# Fitting a minibinder to adenosylcobinamide kinase

How do you cover an oily patch on a protein while also satisfying the charges and backbone groups around it? That is the problem at this site on adenosylcobinamide kinase from Atribacterota, where leucines and phenylalanines lie beside polar loops. Our binder has 74 residues in three helices. Every structure and effect you will hear about is a prediction, with no binding measurement behind it.

Here is the target: MPEPYKQTVLILGGARSGKSSLAQQMARESGLPVVYLATGVITDVEMKERVQKHRESRPQSWVTKETPYGGFGQMNENWSGKAVLLDCITFLVNNLLLREDKEEVVYQQLLKELGFLFEKHQQEGFYFLIVSNETGMGIVPEYPLARTFRDLQGRINQWLASRANHVYMVLAGIPVRIKGEE

And here is the starting binder: QNLSDEHIAQLLYIGYDILMEEVGYDLEEAEDDGEELEIAREAQELLEKAKEAIDSGDFKSARRYLNEAYSLLR

In silico complex, binder last:
């Protein structure tokens, strides 16, 4: 008997892998109310309306929270029995680097913020889905800060994979389980 | 924190490049879905505006366009 409320799932893939679509499909198929943690922010009212129309196919039980820098320790709502979808780590890393370019400072901030989510998962029990890019060196350009970005992305992916029950790699739209058992 | 303009532009280009690759994927996969194709093309237009804003040093607009493209693709 599966216990989705104890499941933590990391979904990795390249930019052209379909990893976000897979994560959303897994959340929909769970039949659970979804808390969607978005790492982008929309400030324009016309754009908010346009995005909302695009999302009308989503169940009304989905709730989006804008978390461009985290702030997970201040989220006091109880998520017991829900699915929580964080999409994606990649833009969270990039957003934090826009505030601080020292790799170790950003890494410790990521550990702190993501630690709040895993602690909340342990205490409340929710189906936790995390989307992140696998940085195989393909699409990240040769900018000087690209090395810092790749190092951070790789370090945080390793940390997440060590804590997740299941890890999927999405290759050409096909999920391959690389950690965990069904 | 006072990042240099060059550092800010580099980080914004990283976001731009990642989203443009997602748009490319969606354009290739959405050949028969009018809604998905329309969304991908709209995101592409926002990303082109983001690139122009980065190139002109208007990082506030660039970041806004990137966030909007990100949100359309989710």
């Amino acid at each position: 008997m599966p216990e989705p409320y104890k499941q933590t799932v990391l979904i990795l893939g390249g930019a052209r892998s379909g990893k976000s679509s897979l994560a959303q499909q897994m959340a929909r198929e769970s039949g659970l109310p979804v808390v969607y943690l978005a790492t982008g922010v929309i400030t324009d009212v016309e754009m908010k309306e346009r995005v909302q129309k695009h999302r009308e196919s989503r169940p009304q039980s989905w709730v989006t929270k804008e978390t461009p820098y985290g702030g997970f320790g201040q989220m006091n709502e109880n998520w017991s029995g829900k699915a929580v979808l964080l999409d994606c780590i990649t833009f969270l890393v990039n957003n934090l680097l826009l505030r601080e370019d020292k790799e170790e400072v950003v890494y410790q901030q990521l550990l702190k913020e993501l630690g709040f989510l895993f602690e909340k998962h342990q205490q409340e029990g929710f189906y936790f889905l995390i989307v992140s890019n696998e940085t195989g060196m393909g699409i990240v350009p040769e900018y000087p800060l690209a090395r810092t970005f790749r190092d951070l992305q790789g370090r945080i992916n390793q940390w997440l994979a060590s804590r997740a029950n299941h890890v999927y790699m999405v290759l050409a739209g096909i999920p391959v389980r690389i950690k965990g058992e069904e | 924190q006072n990042l240099s303009d060059e550092h800010i532009a580099q980080l914004l280009y990283i976001g731009y490049d990642i989203l443009m690759e997602e748009v490319g994927y969606d354009l290739e996969e959405a050949e028969d879905d009018g809604e998905e194709l329309e969304i991908a093309r709209e995101a592409q237009e926002l990303l082109e505006k983001a690139k122009e804003a980065i190139d002109s040093g208007d990082f506030k607009s660039a970041r806004r366009y990137l966030n909007e493209a990100y949100s359309l693709l989710r």

Each step applies a few mutations to the running best and is compared with it. Mutated residues always belong to the binder.

## The charged edges and the Phe91 surface

We begin with Glu28Met + Glu42Gln, which underperforms the starting design in silico. Glu28, on helix 1, forms a salt bridge with target Arg16, and Glu42, on helix 2, forms one with target Arg50. Neither neutral replacement finds a steady partner, so the lost charge pairing is the likely cost.

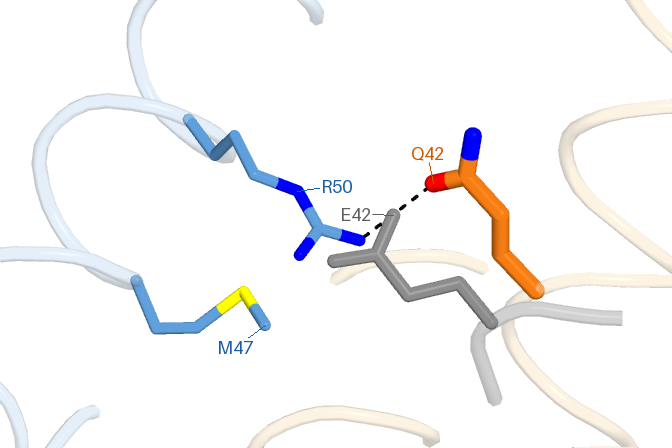
Glu42Gln beside target Met47 and Arg50, with the old side chain in gray, the new one in orange and target residues in blue. Throughout, dashed lines are the polar contacts of just the one model drawn; some don't hold up in repeat predictions, and the text doesn't count them.

Gly15Met + Arg64Lys scores above the starting design and becomes the running best. Glycine, having no side chain, hardly reaches target Phe91 and Asn94, whereas methionine rests against both from helix 1. On helix 3, Lys64 trades arginine's faint contact with target Thr43 for a salt bridge to Asp44. Filling a gap and pairing a charge could each help.

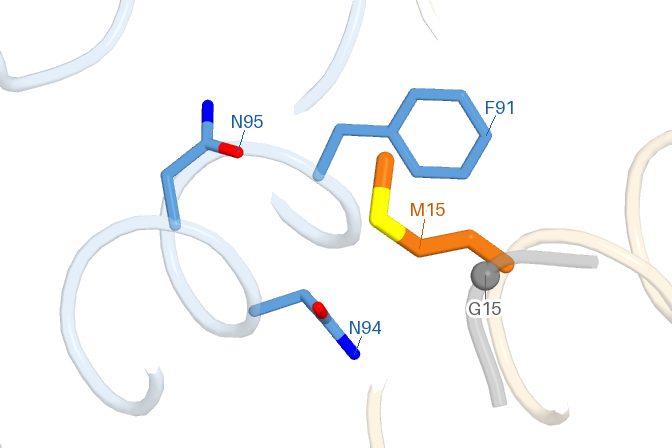
Gly15Met with target Phe91, Asn94 and Asn95.

## Along helix 1

With Ile14Thr + Tyr25Gln, the design scores below the running best. Thr14 still meets target Phe149, though with a smaller, more polar side chain. Tyr25 lies across the target's Arg16, Ser17 and Gly18, while glutamine reaches only Arg16. Binder Glu21 also loses its salt bridge to that arginine. Thinner coverage is a plausible explanation.

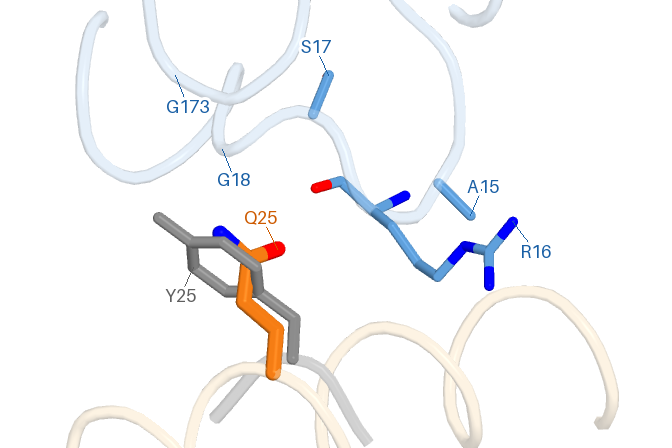
Tyr25Gln at the target loop from Ala15 to Gly18.

His7Trp + Leu11Phe + Ile14Leu scores level with the running best, so we leave it behind. Trp7 extends histidine's contact with target Leu145 to Leu97, Asp101 and Thr148, and hydrogen bonds to the Leu97 backbone. Phe11 keeps leucine's partners and adds target Phe149, which Leu14 also still touches. The patch seems to have room for larger rings, but the added contacts bring no net gain.

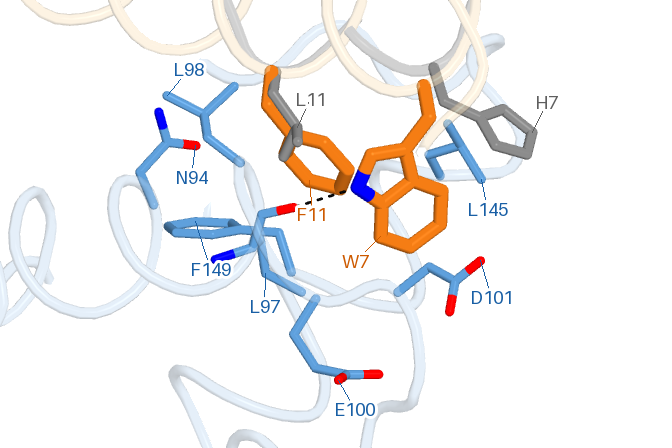
Leu11Phe and His7Trp among target Leu97, Leu98, Asp101, Leu145 and Phe149.

Ile18Asp + Tyr25Glu underperforms by a wide margin in silico. Asp18 gains a salt bridge to target Lys19 and a hydrogen bond to Asn133, but gives up isoleucine's packing against Phe91. Glu25, like glutamine earlier, touches only target Arg16. My inference is that the new polar bonds cannot repay the lost packing and the cost of stripping water from a charge.

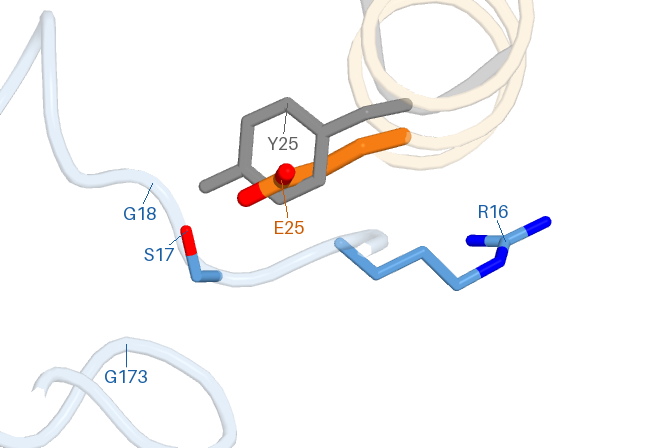
Tyr25Glu near target Arg16, Ser17 and Gly18.

Next, Glu28Asp + Leu46Phe scores below the running best. The shorter Asp28 keeps the salt bridge to target Arg16, but Phe46, on helix 2, loses leucine's contact with target Met47. Binder Glu21 loses its salt bridge, and binder Ser71 and Leu72 slip from target Ile42 and Val51. The fit may be disturbed well beyond the mutated positions.

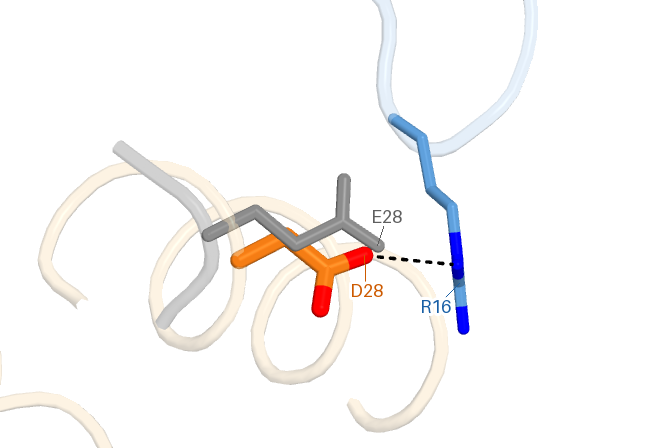
Glu28Asp and target Arg16.

## Helix 3 and the Leu98 patch

Ile8Thr + Glu68Tyr + Ser71Ala outperforms the running best in silico, and we carry all three forward. Glu68 puts a negative charge next to the target's negative Asp44. Tyrosine removes that repulsion, keeps the contact with target Met47, packs against Ile42 and Asp44, and hydrogen bonds to the Asp44 backbone. Ala71 meets target Ile42 and Val51 as serine does, with a less polar surface, while position 8 only grazes target Leu98 either way. Tyr68 offers the clearest rationale, though it is not tested alone.

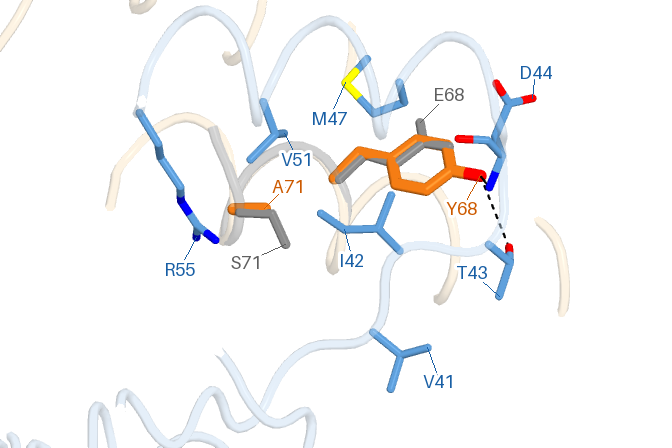
Glu68Tyr and Ser71Ala with target Ile42, Asp44, Met47 and Val51.

Leu3Lys + Leu11Ile + Leu19Val scores far below the running best. Lys3, in the loop before helix 1, keeps target Leu98 but swaps Asp101 for the like-charged Arg99. Ile11 stays in the leucine patch but loses its backbone hydrogen bond to target Asn94, and Val19 still touches target Phe91. Binder Tyr70 also loses a bond to the target's Thr39 backbone. Isoleucine and valine branch close to the backbone and may sit less comfortably in this helix, but the contacts do not fully explain so large a drop.

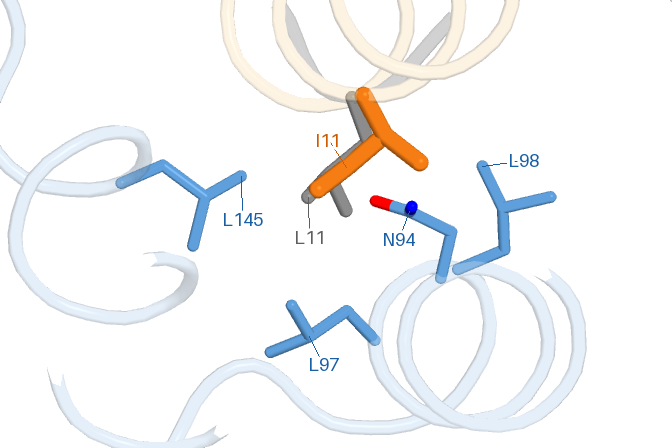
Leu11Ile against target Asn94, Leu97, Leu98 and Leu145.

The pair Glu38Arg + Arg63Glu underperforms in silico. Position 38, on helix 2, has no steady target contact with either charge. Arg63 hydrogen bonds to target Tyr69 and leans on Leu98, whereas the shorter glutamate only brushes them. That makes position 63 the likelier source of the loss.

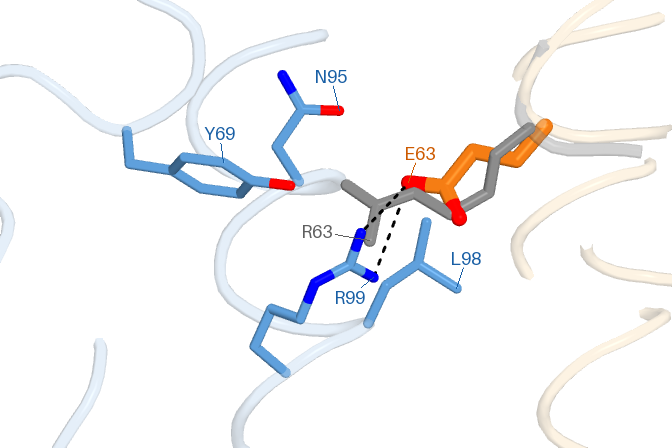
Arg63Glu near target Tyr69, Leu98 and Arg99.

Asn67Ser + Tyr68Gln + Tyr70Phe also scores below the running best. Ser67 loses asparagine's hydrogen bond to the target's Val41 backbone. Gln68 retains only target Met47. Phe70 still covers target Gly40 and Phe91, but without a hydroxyl it cannot bond to the backbones of Thr39 and Asp87. All three mutations remove backbone hydrogen bonds, and the cost may be shared.

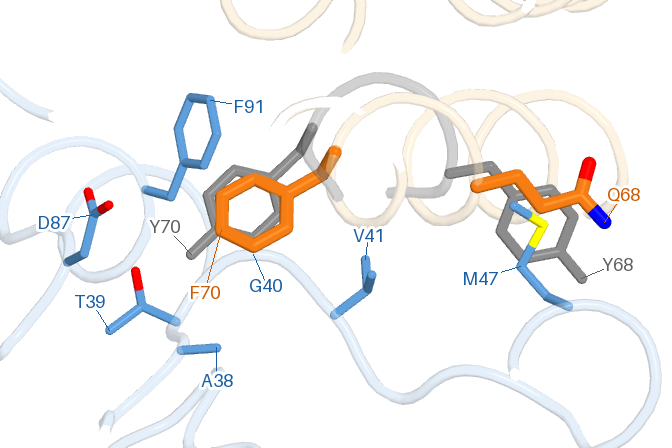
Tyr70Phe and Tyr68Gln with target Thr39, Gly40, Met47, Asp87 and Phe91.

Gln1Ser + Arg63Tyr outperforms the running best in silico and takes its place. Ser1 goes from glutamine's lack of steady contact to just skimming target Leu98. Tyr63 gives up arginine's bond to target Tyr69, but keeps Leu98 and both packs against and hydrogen bonds to Asn95. Taken with the glutamate result, this suggests that position 63 needs reach and packing surface more than a charge.

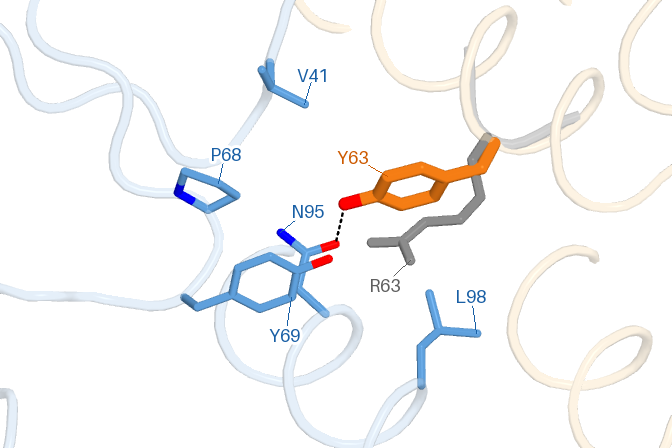
Arg63Tyr with target Tyr69, Asn95 and Leu98.

## The leucine patch and the Thr39 loop

Leu11Ser + Glu21Asp + Glu42Asp scores below this running best. Ser11 keeps its backbone bond to target Asn94 and its contact with Leu98, but no longer reaches Leu97 or Leu145. Asp21 loses its packing against target Arg16. Asp42 keeps the salt bridge to target Arg50 without glutamate's accompanying packing. Shortening these side chains probably leaves too much surface uncovered.

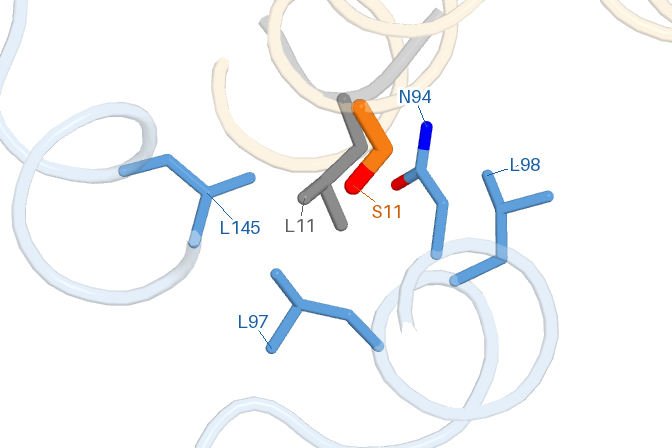
Leu11Ser among target Asn94, Leu97, Leu98 and Leu145.

Thr8Ile + Tyr70Phe + Ala71Gly underperforms in silico. Position 8 remains at the fringe of target Leu98. Phe70 again loses the bonds to the target's Thr39 and Asp87 backbones. Gly71 keeps its backbone bond to target Arg55, but has no methyl group to offer Ile42 and Val51. Glycine also tends to loosen helices, which may add to the cost.

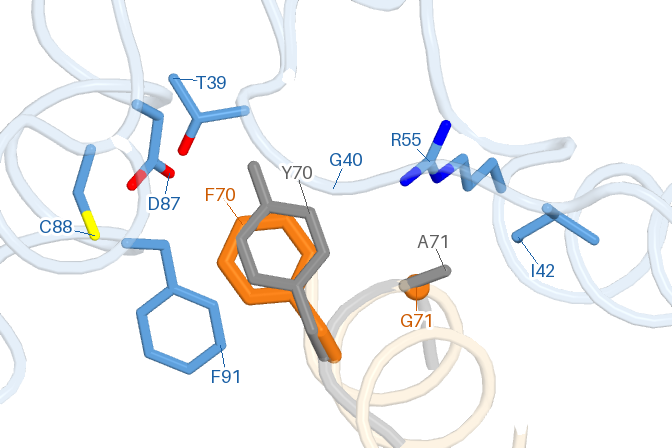
Tyr70Phe and Ala71Gly with target Thr39, Ile42, Arg55, Asp87 and Phe91.

With Ser1Glu + Leu3Phe + Ile14Val, the design scores below the running best. Glu1 only skims target Leu98, as serine does, while Phe3 adds target Arg99 and Glu100 to leucine's contacts. Val14 keeps target Phe149 but loses Tyr143 and Ala146, and binder His7 loses a hydrogen bond to target Asp101. As with threonine, a smaller residue at position 14 may underfill the space.

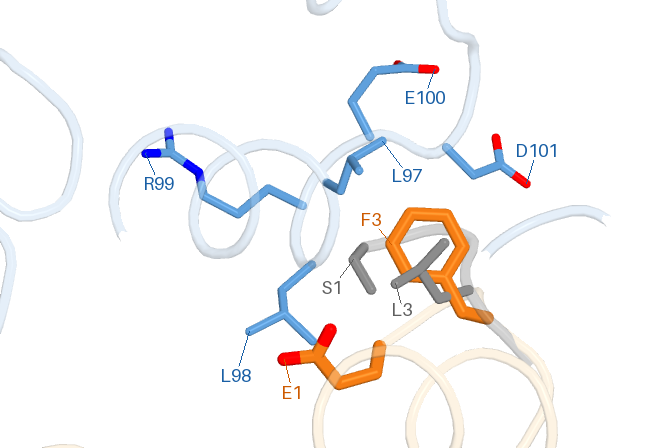
Leu3Phe and Ser1Glu beside target Leu98, Arg99, Glu100 and Asp101.

Leu46Lys + Tyr70Phe scores about the same as the running best and is not kept. Leu46 by now only grazes target Met47, and lysine has no steady partner. Phe70 loses the same backbone bonds while still packing against target Thr39, Gly40 and Phe91. Binder Tyr68 shifts from target Thr43 and Asp44 toward Arg50 and Val51. So the Tyr70 hydroxyl looks dispensable here, and we cannot pin the earlier losses on it alone.

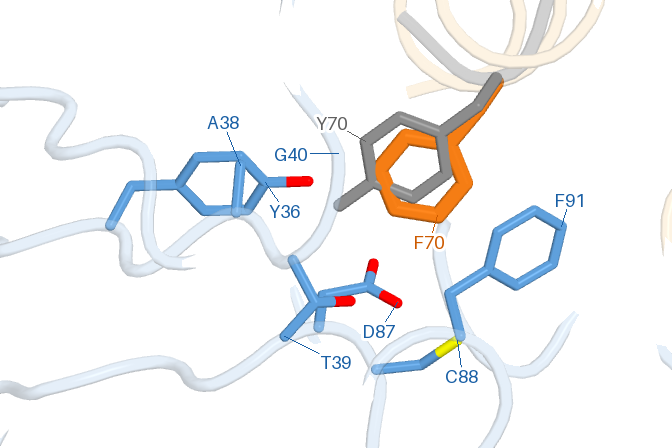
Tyr70Phe with target Thr39, Gly40, Asp87 and Phe91.

## The whole interface

The overall best carries Gln1Ser + Ile8Thr + Gly15Met + Arg63Tyr + Arg64Lys + Glu68Tyr + Ser71Ala. It scores far above the start, with a confidently predicted interface, although the Lys64 salt bridge is no longer among its steady contacts.

Its sequence is: SNLSDEHTAQLLYIMYDILMEEVGYDLEEAEDDGEELEIAREAQELLEKAKEAIDSGDFKSAYKYLNYAYALLR

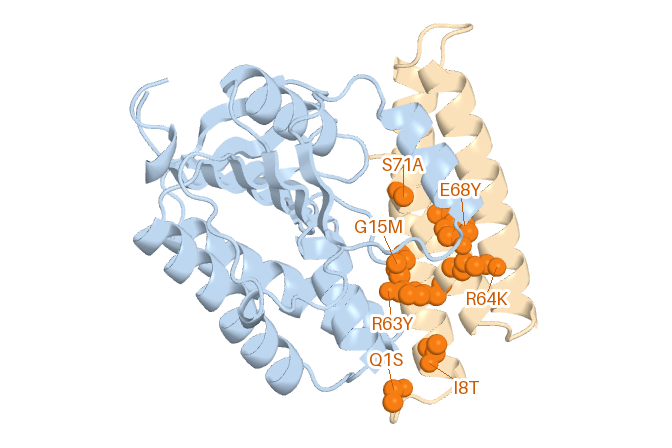
The final complex, with the target in pale blue, the binder in pale orange and side chains that differ from the start as orange spheres.

So what does this target want? On binder helix 1, the predictions favor substantial hydrophobic side chains at positions 11, 14, 15 and 18, covering target Phe91, Leu97, Leu98, Leu145 and Phe149. They favor Tyr25 across the target's Arg16 loop, and glutamates at 28 and 42 facing target Arg16 and Arg50. On helix 3, they favor tyrosines at 63 and 68, which combine packing with hydrogen bonds, an aromatic ring at 70 and alanine at 71.

They argue against shrinking the hydrophobic residues, putting a charge at 18, placing an acid at 63 or 68, and using glycine at 15 or 71. Because the mutations come in groups, these preferences are inferences, and extra contacts alone do not guarantee stronger predicted binding.